Binding the target around Asp21: changes to a nanobody against TonB

One acidic residue stands out on the target surface studied here: an aspartate on a helix whose neighbouring contact residues are mostly greasy. The target is the energy transducer TonB from Sphingomonas, possibly a single domain of it, and the binder is a nanobody of 120 residues. All structures and binding outcomes in this text are computed, not measured.

Target sequence: MTHTHSFDEARWIAALGTAIDRATAADPITPGIRYRSGTATLAFCVDASGAISDIRVIEGSGDDSLDRRAIAKLRRAEPLPQGPAGAARRTHLAVVQVAEPVRLPQQNDEKRRILTIA

Starting binder sequence: DVQLVESGGGLVQPGGSLRLSCAASGDTSGIALMGWYRQAPGKQRELVATITSYDNKVYADSVKGRFTISRDNAKNTVYLQMNSLRPEDTAVYYCNAISQEPSGRFERYWGQGTLVTVSS

This is the structural model for those sequences.
């Protein structure tokens, strides 16, 4: 079995994954509310300081607002765990599932009332 | 280039289980994500599950709780454990990877697909 990372780097990578999972957990859903949902694949860099940089949308959800929400969710993972000294800057992907409530039109359609955006 | 080879498809009864494997070879050092998509006759290809190099896992709602994605870094292989199979899971299952090429671009690679048929 080939292990291309040092033990400390492998532990750092696992800790990064846990932090990103927590930050990108599925959005809460309120019963009875209609949602727009999507999945965005983001690329970003992480260095040993735990800083996130160079966020890019590799494959969008098809909706700019949902993509911006995905980016914001990733940003909330900061501060990421710090890595061992000398760990290389690495590019990572995150697959982020997002949902936003459907906004009602300005007309008073009670079936489409805007509720709290979560 | 990355080459992906699937295995494990077949015919199974409803309620049964299958385990799909996908081995990656070639220039695998840039692989950042691997996963499974499926395409049933007459439908668009849809996401089933993905796993990143950091063990972040995403599942389609239709398979949550029944399917599990995992990977073995030493073998550059991902697995899809499919339990409690239903006729609506019948599809060609495609392995997929996203890799960062030396140019810095991300490229998506596909396997040839493996047929899973869930039928009595």
């Amino acid at each position: 079995m080939t292990h291309t990372h040092s033990f400390d780097e492998a532990r750092w990578i696992a800790a990064l994954g846990t932090a990103i999972d927590r930050a990108t957990a599925a959005d809460p859903i309120t019963p009875g509310i209609r949602y727009r949902s999507g999945t965005a694949t983001l690329a970003f860099c992480v260095d040993a300081s735990g800083a996130i940089s160079d966020i890019r949308v590799i494959e969008g959800s098809g909706d700019d607002s949902l993509d911006r929400r995905a980016i914001a969710k990733l940003r909330r993972a900061e501060p990421l765990p710090q890595g061992p000294a000398g760990a290389a800057r690495r590019t990572h992907l995150a697959v982020v599932q997002v949902a936003e409530p459907v906004r009602l039109p300005q007309q008073n359609d009670e079936k489409r009332r805007i509720l709290t955006i979560a | 280039d990355v080459q992906l080879v699937e295995s494990g498809g077949g015919l199974v009864q409803p309620g049964g289980s299958l385990r799909l494997s996908c081995a990656a070879s070639g220039d695998t050092s840039g692989i950042a994500l691997m996963g499974w998509y499926r395409q049933a006759p007459g439908k668009q290809r849809e996401l089933v599950a993905t796993i990143t190099s950091y063990d972040n896992k995403v599942y389609a709602d239709s398979v949550k709780g029944r399917f599990t994605i995992s990977r073995d870094n030493a073998k550059n292989t991902v697995y899809l454990q499919m339990n409690s199979l239903r006729p609506e899971d019948t599809a060609v299952y495609y392995c997929n990877a996203i890799s960062q090429e030396p140019s810095g671009r991300f490229e998506r690679y596909w396997g040839q697909g493996t047929l899973v048929t869930v039928s009595s």

Residues are numbered sequentially along each chain, not by an antibody scheme. The aspartate is the target's Asp21. Beside it, the target's Ile13, Leu16, Gly17 and Ile20 line the same helical region, while Thr91, His92, Leu93, Val95 and Gln97 lie along a strand. Ala43, Arg56, Ile58 and Glu59 lie on other strands and complete much of the site.

In the starting model, the binder meets this surface with all three of its variable loops. In CDR1, Ala32 and Leu33 touch the target's Leu93. In CDR2, Tyr54 lies against Ile13, Gly17 and His92, Asn56 hydrogen-bonds to Asp21, and Val58 rests on Val95 and Gln97. In CDR3, Phe106 covers Ala43, Ile58, Thr91 and Leu93, Ile98 also reaches Leu93, Gln100 meets Thr91, and Arg108 forms a salt bridge with Glu59. This design is the first reference; each trial below is compared with the reference of the moment, which is replaced only when a variant is predicted to bind better.

Trial 1 makes the change Y54N in CDR2. Binding by the Y54N variant is predicted to trail that of the reference, which stays in place. The binder's Tyr54 spreads over the target's Ile13, Gly17 and His92, whereas Asn54 keeps only Ile13. A likely reason is that asparagine is smaller and more polar than tyrosine, and so covers less of a largely greasy patch.

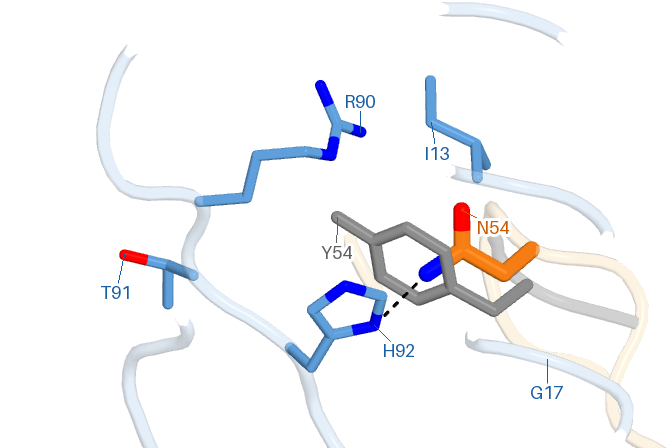
Close-up of Y54N, with the old side chain in gray, the new one in orange and the target's residues, including Ile13, Gly17 and His92, in blue. Only one of the repeated predictions is pictured each time, with dashes for its possible hydrogen bonds; the description keeps to bonds found in a majority of the models.

Trial 2 makes the change N56S, also in CDR2. Think of N56S as a large predicted upgrade to binding; the variant becomes the new reference. The listed contact is the same before and after: Asn56 and Ser56 each hydrogen-bond to the target's Asp21. The contacts therefore do not explain the size of the gain, though the smaller serine may simply fit with less crowding. In the new reference model, Tyr54 touches Gly17, Ile20, His92 and Leu93 and its side chain hydrogen-bonds to the backbone of Leu93, while Leu33 now meets Val95.

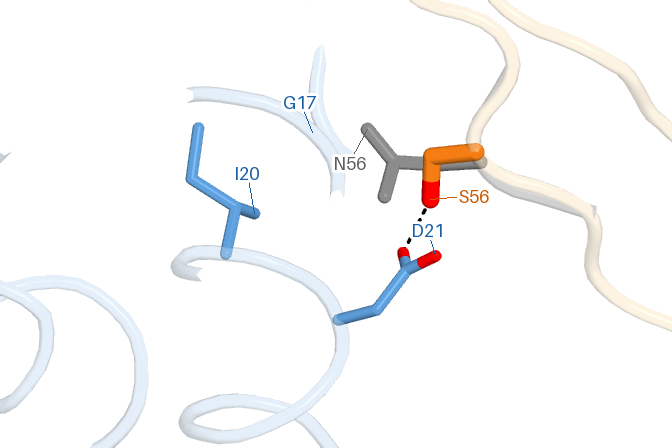
Close-up of N56S beside the target's Gly17, Ile20 and Asp21.

Trial 3 makes the change S56K. Our model estimates that S56K greatly diminishes binding, and the reference stays. The hydrogen bond from Ser56 to the target's Asp21 gives way to a salt bridge from Lys56, which looks favourable on paper. Yet the binder shifts on the target: Tyr54 loses Leu93, while the binder's Tyr37 gains contact and a hydrogen bond with Glu59. The long lysine side chain probably needs more room than serine does, at a cost the new charge pairing does not repay.

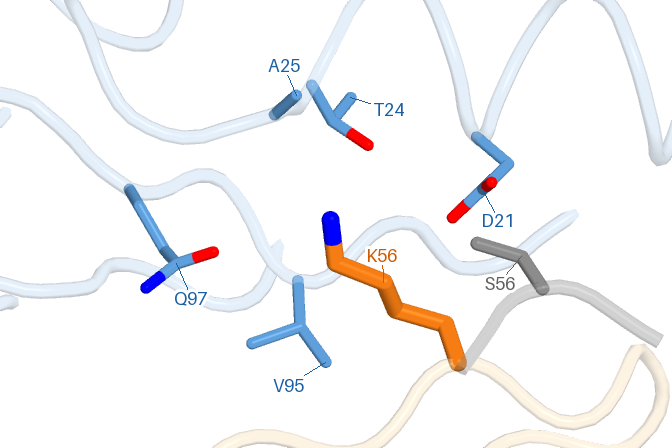
Close-up of S56K near the target's Asp21, Thr24, Ala25, Val95 and Gln97.

Trial 4 combines L33V in CDR1, Y54L in CDR2 and R108G in CDR3. If this binder is edited by all three, it is predicted to bind about as strongly as the reference, which is kept. Val33 touches the target's Leu93 where Leu33 meets Val95. Leu54 reaches Ile13, Leu16 and His92, but gives up Gly17, Ile20, Leu93 and the hydrogen bond to the Leu93 backbone. Gly108 has no side chain to continue the salt bridge with Glu59. Elsewhere, the binder's Leu47 gains Thr39 and the Lys57 backbone gains a hydrogen bond to Asp21. These gains may offset the losses, but the separate effects of the three changes cannot be told apart.

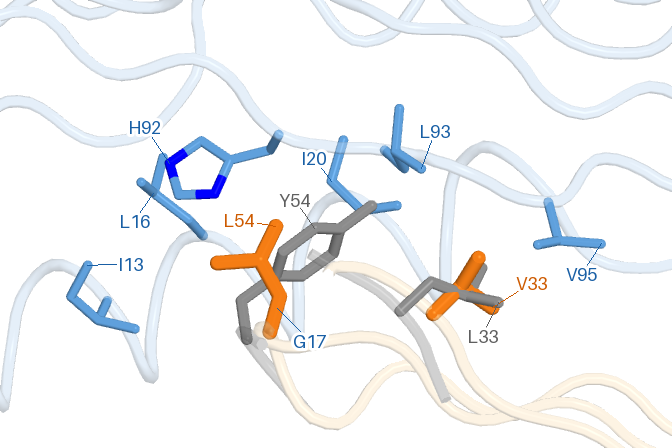
Close-up of Y54L and L33V, with the target's Ile13, Leu16, Gly17, Ile20, His92, Leu93 and Val95.

Trial 5 makes the change S56F. Binding by the S56F variant is predicted to trail that of the reference by a wide margin, so the reference stays. Phe56 loses the hydrogen bond to the target's Asp21 and lies instead against Ile13, Leu16, Gly17, Ile20 and His92. The binder shifts, and Tyr54 loses Gly17 and Ile20 while Leu33 loses Val95. New contacts from Leu47 to Val95 and Gln97, and a salt bridge from Lys64 to Asp21, accompany the move. The bulky ring probably competes with Tyr54 for the same greasy surface.

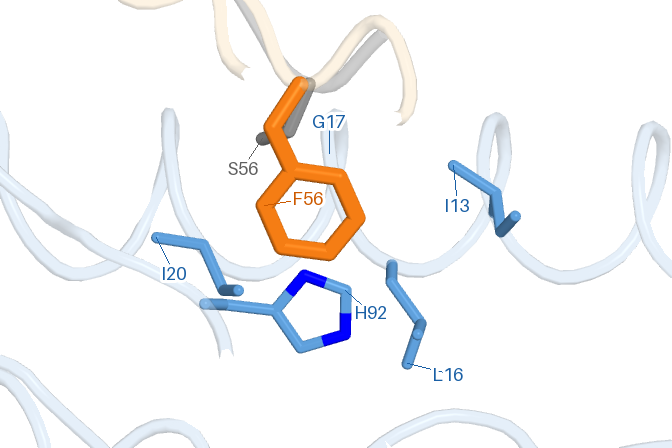
Close-up of S56F, with the old binder laid onto the new pose, near the target's Ile13, Leu16, Gly17, Ile20 and His92.

Trial 6 combines Y54F, S56K and Q100N. Think of this set as a large predicted downgrade to binding; the reference does not change. Phe54 gains the target's Ile13 and Leu16 but loses Leu93 and the hydrogen bond to its backbone. Lys56 again forms a salt bridge with Asp21 in place of serine's hydrogen bond. Asn100, shorter than Gln100, only grazes Thr91, and Tyr37 gains a hydrogen bond to Glu59. Since S56K alone already brings a large predicted loss, it may account for much of this one; the shares of Y54F and Q100N remain unknown.

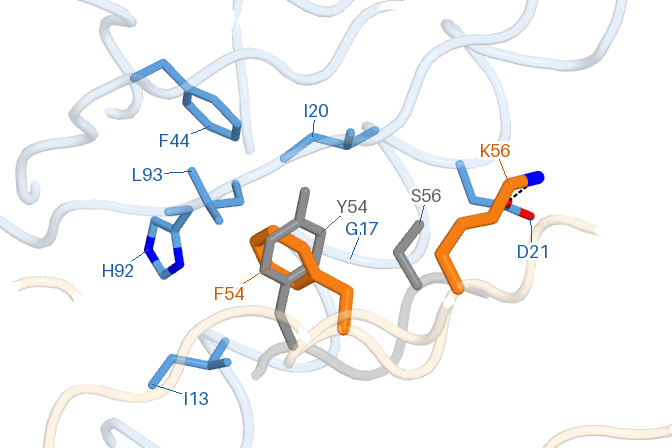
Close-up of Y54F and S56K, with the target's Ile13, Gly17, Ile20, Asp21, Phe44, His92 and Leu93.

Trial 7 combines S53T, Y54F and F106Q. Our model estimates that the three together greatly diminish binding, and the reference is retained. Gln106 keeps the target's Ile58 but loses Ala43, Thr91 and Leu93, all of which Phe106 touches. Phe54 gains Ile13 but again loses Leu93 and the backbone hydrogen bond, and Thr53 drops the faint contact that Ser53 has with His92. The loss of a greasy aromatic ring at position 106 is a plausible cause, though this trial cannot separate it from the other changes.

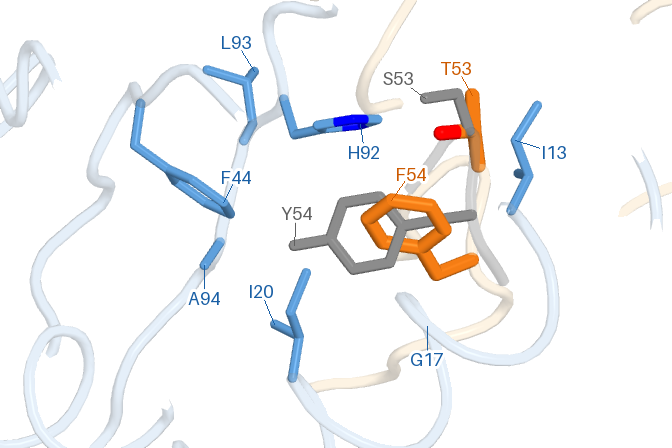
Close-up of Y54F and S53T near the target's Ile13, Gly17, Ile20, Phe44, His92, Leu93 and Ala94.

Trial 8 makes the change F106A in CDR3. If this binder is edited by F106A, it is predicted to bind far less strongly, so the reference stays. Phe106 covers the target's Ala43, Ile58, Thr91 and Leu93; Ala106 comes only marginally near Arg56 and Ile58. The binder shifts, with Tyr37 and Arg108 gaining contact with Glu59, Tyr37 also hydrogen-bonding to it, while Leu33 loses Val95 and Tyr54 loses Leu93. Alanine is probably too small to fill the space the ring occupies.

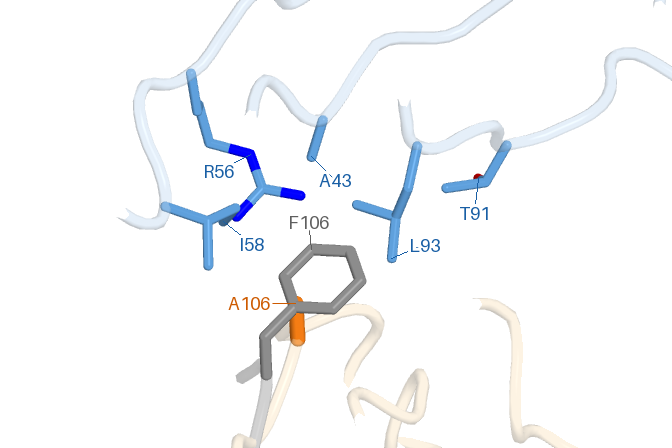
Close-up of F106A with the target's Ala43, Arg56, Ile58, Thr91 and Leu93.

Trial 9 makes the change D55G in CDR2. Binding by the D55G variant is predicted to resemble that of the reference, which is kept. Asp55 lies only loosely near the target's Asp21, and Gly55 has no steady contact at all. With so little contact to lose, a small effect is unsurprising; two acidic side chains would not be expected to attract each other either.

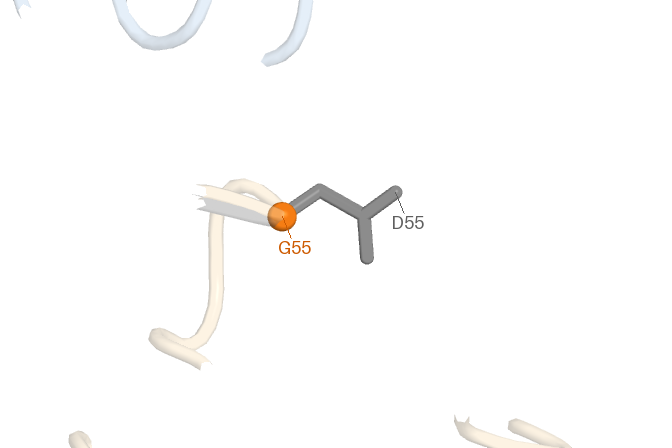
Close-up of D55G, where no target residue is close enough to be drawn.

Trial 10 makes the change S56Y. Think of S56Y as a large predicted downgrade to binding; the reference is unchanged. Tyr56 still touches the target's Asp21, but the hydrogen bond made by Ser56 is gone, and Leu33 loses its contact with Val95. Tyrosine carries a hydroxyl group, as serine does, so its much larger size is the likelier problem.

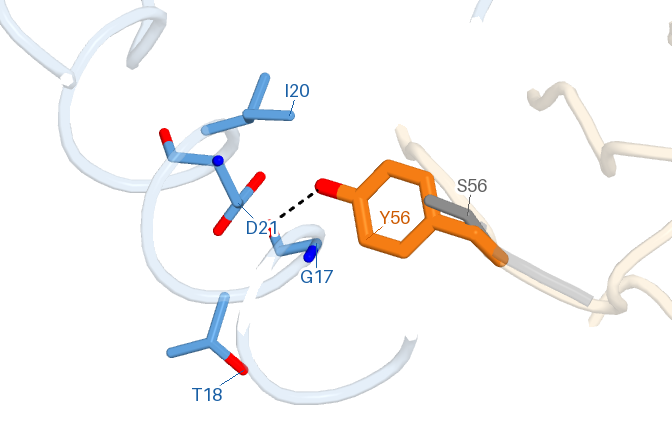
Close-up of S56Y, with the old binder laid onto the new pose, near the target's Gly17, Thr18, Ile20 and Asp21.

Trial 11 makes the change V58T in CDR2. Our model estimates that V58T leaves binding about the same, and the reference stays. Val58 and Thr58 both touch the target's Val95 and Gln97, and Thr58 adds a side-chain hydrogen bond to the backbone of Val95. The two residues are similar in size, and the added bond may be balanced by threonine's less greasy character.

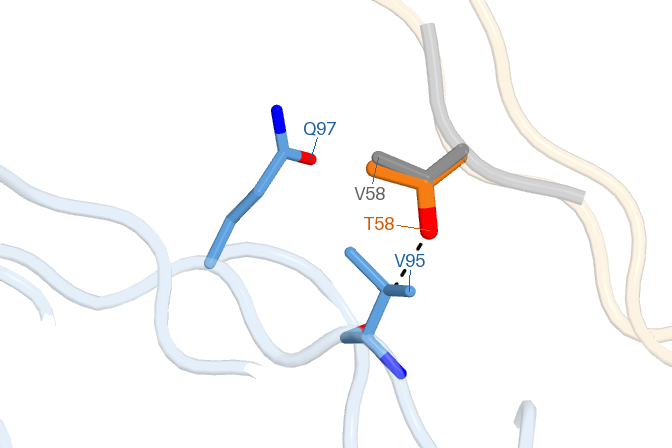
Close-up of V58T beside the target's Val95 and Gln97.

Trial 12 combines T50V, Q100L and F106E. If this binder is edited by all three, it is predicted to bind less strongly, and the reference is kept. Val50 makes firmer contact with the target's Val95 than Thr50 does, and Leu100 extends from Thr91 to His92 and Leu93. Glu106 gains a salt bridge with Arg56 and keeps Ile58, but loses Ala43, Thr91 and Leu93. The binder also shifts: Tyr37 gains contact and a hydrogen bond with Glu59, while Leu33 loses Val95, Tyr54 loses Leu93 and the Tyr59 backbone loses its hydrogen bond to Gln97. Replacing the greasy ring with a charged group may cost more than the salt bridge returns, although the trial does not isolate that change.

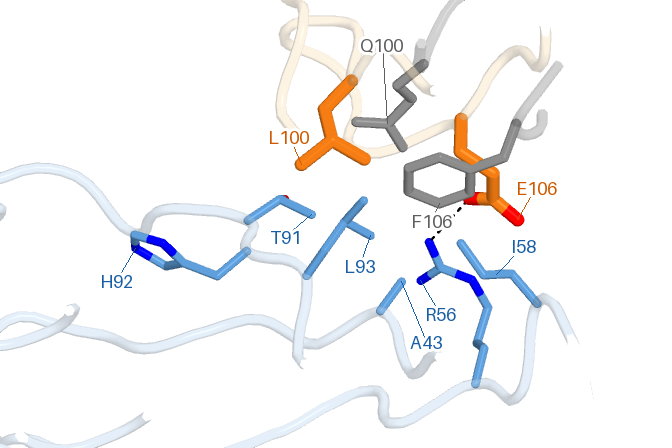
Close-up of F106E and Q100L with the target's Ala43, Arg56, Ile58, Thr91, His92 and Leu93.

Trial 13 makes the change F106K. Binding by the F106K variant is predicted to trail that of the reference by a wide margin, and the reference stays. The model does not place this variant reliably, so no new contacts can be described for Lys106. What is at stake is Phe106's cover of the target's Ala43, Ile58, Thr91 and Leu93. A positive charge suits those greasy neighbours poorly and would probably be repelled by nearby Arg56.

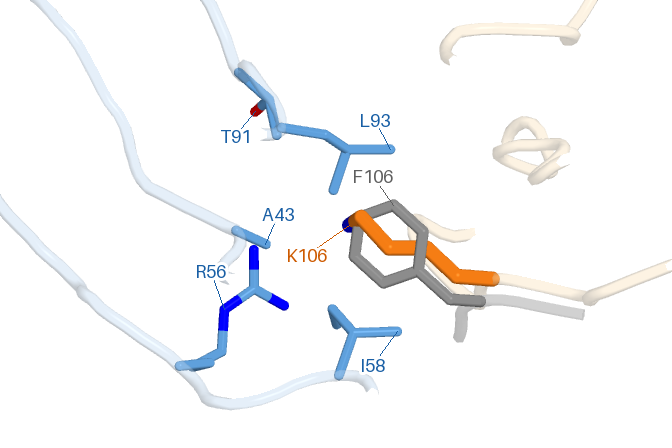
Close-up of F106K, with the target's Ala43, Arg56, Ile58, Thr91 and Leu93.

Trial 14 combines A32D in CDR1, Y54I in CDR2 and Q100D in CDR3. Think of this set as roughly neutral for predicted binding; the reference is kept. Asp32 touches the target's Leu93, as Ala32 does. Ile54 gains Ile13 and Leu16 and keeps Gly17 and His92, but gives up Ile20, Leu93 and the backbone hydrogen bond. Asp100 loses Gln100's contact with Thr91, and Leu33 loses Val95. Ile54's greasy contacts may offset some of these losses, but the balance among the three changes is not resolved.

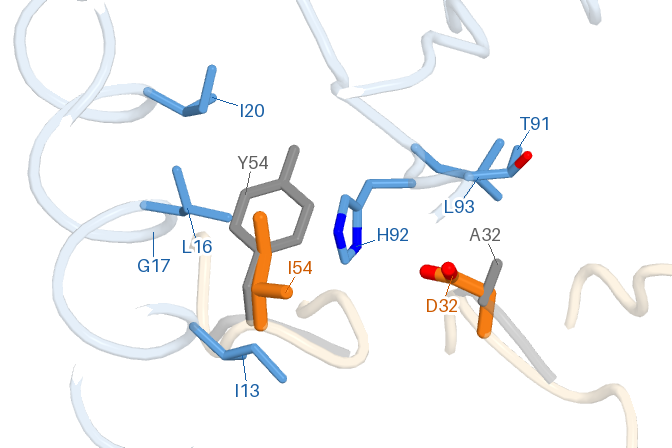
Close-up of Y54I and A32D with the target's Ile13, Leu16, Gly17, Ile20, Thr91, His92 and Leu93.

Trial 15 makes the change D55S. Our model estimates that D55S leaves binding about the same, so the reference stays. Ser55 has no steady contact with the target, where Asp55 has only a loose one with Asp21. Neighbouring Tyr54 gains Ile13. As with glycine, the side chain at position 55 probably matters little because it hardly meets the target.

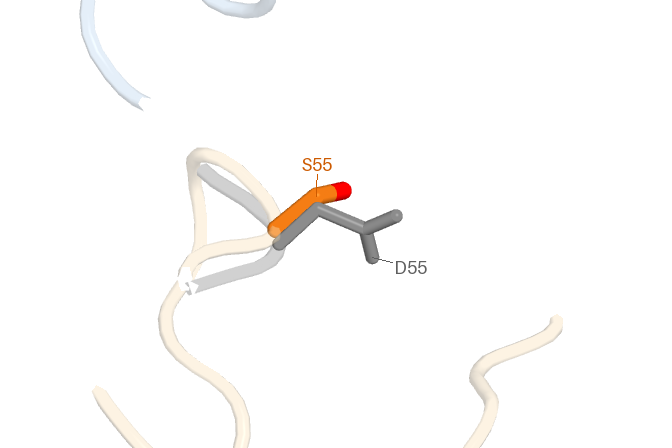
Close-up of D55S, where no target residue is close enough to be drawn.

Trial 16 combines A32E, Y54I and E101L. If this binder is edited by all three, it is predicted to bind more strongly, and the variant becomes the new reference. Glu32 keeps the contact with the target's Leu93. Ile54 again exchanges Ile20, Leu93 and the backbone hydrogen bond for Ile13 and Leu16, while holding Gly17 and His92. Position 101 has no steady contact with the target as either glutamate or leucine. The Lys57 backbone gains a hydrogen bond to Asp21, and Leu33 loses Val95. The better cover of the greasy helix by Ile54 may help, but the contacts do not show which change is responsible.

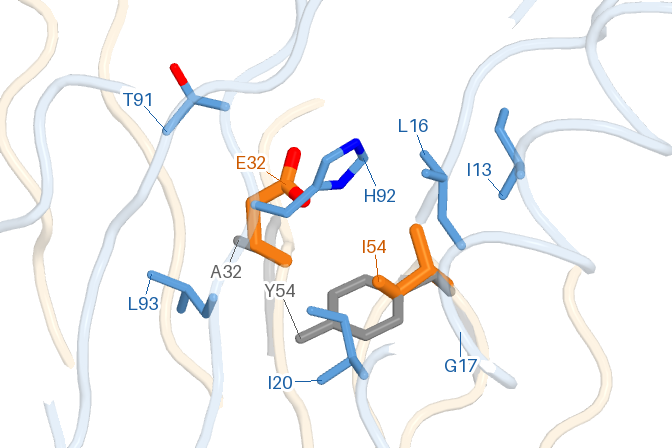
Close-up of Y54I and A32E, with the target's Ile13, Leu16, Gly17, Ile20, Thr91, His92 and Leu93.

Trial 17 combines E32A, I54Y and S56N, leaving Leu101 in place. Binding by this variant is predicted to trail that of the reference by a wide margin, so the reference stays. Ala32 keeps the target's Leu93. Tyr54 loses Ile13 and Leu16 but gains Ile20, Phe44 and a hydrogen bond to the Leu93 backbone. Asn56 keeps the hydrogen bond to Asp21 and adds further contact with it. The result agrees with the large predicted gain from N56S in trial 2, so the larger asparagine may be a main cause, but the three changes are not separated here.

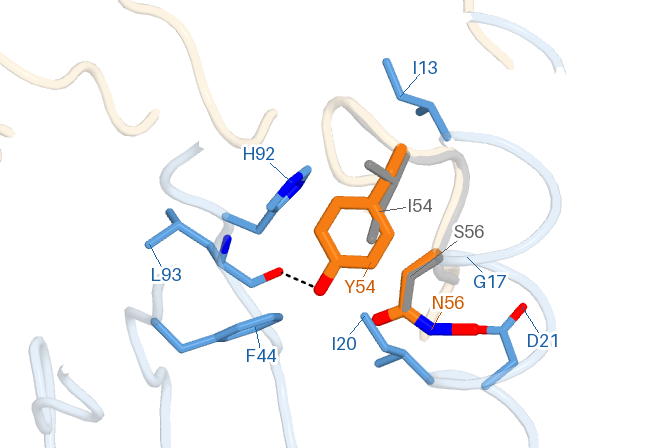
Close-up of I54Y and S56N near the target's Ile13, Gly17, Ile20, Asp21, Phe44, His92 and Leu93.

The best design overall is therefore the variant from trial 16. It differs from the starting binder by A32E, Y54I, N56S and E101L, and its predicted binding is far better.

Final binder sequence: DVQLVESGGGLVQPGGSLRLSCAASGDTSGIELMGWYRQAPGKQRELVATITSIDSKVYADSVKGRFTISRDNAKNTVYLQMNSLRPEDTAVYYCNAISQLPSGRFERYWGQGTLVTVSS

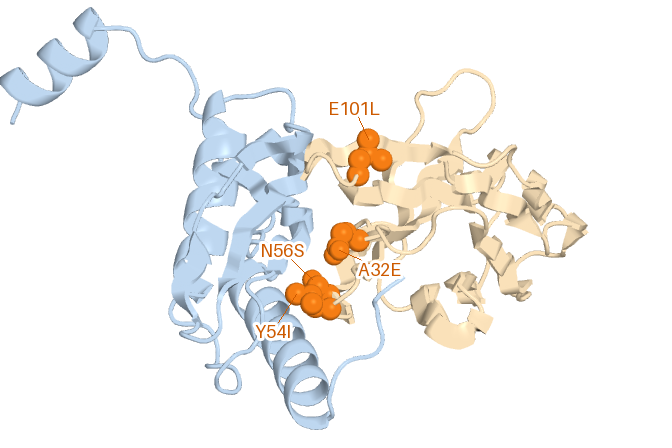
The whole final complex, with the target in pale blue, the binder in pale orange and the side chains that differ from the start as orange spheres.

The predictions favor a binder that fits this target's greasy surface closely and meets Asp21 with something small. Position 56 gives the clearest lesson: serine is favored over asparagine, and lysine, phenylalanine and tyrosine are each strongly disfavored when tried alone. A salt bridge to Asp21 does not rescue lysine, so bulk is best avoided there even when the charges match.

Position 106 calls for a large, greasy aromatic side chain against the target's Ala43, Ile58, Thr91 and Leu93. Alanine and lysine alone bring large predicted losses; glutamine and glutamate also appear in weaker variants, though alongside other changes. Position 54 calls for broad cover of the helix and His92. Asparagine alone is disfavored relative to tyrosine, while isoleucine and leucine occur in sets that hold or improve predicted binding. Phenylalanine there remains untested on its own.

Val58 and Thr58 serve about equally well against Val95 and Gln97, and position 55 tolerates aspartate, glycine or serine. At position 32, alanine, aspartate and glutamate all touch Leu93, but no trial isolates their effects. The same caution applies to leucine at position 101, whose part in the gain the contacts leave unexplained. Arg108 offers a sensible charge partner for Glu59, although one combined trial loses that salt bridge without a clear predicted penalty. The predictions thus favor keeping Ser56 and Phe106, holding a good-sized greasy side chain at position 54, and not trading close fit for an extra charge pair.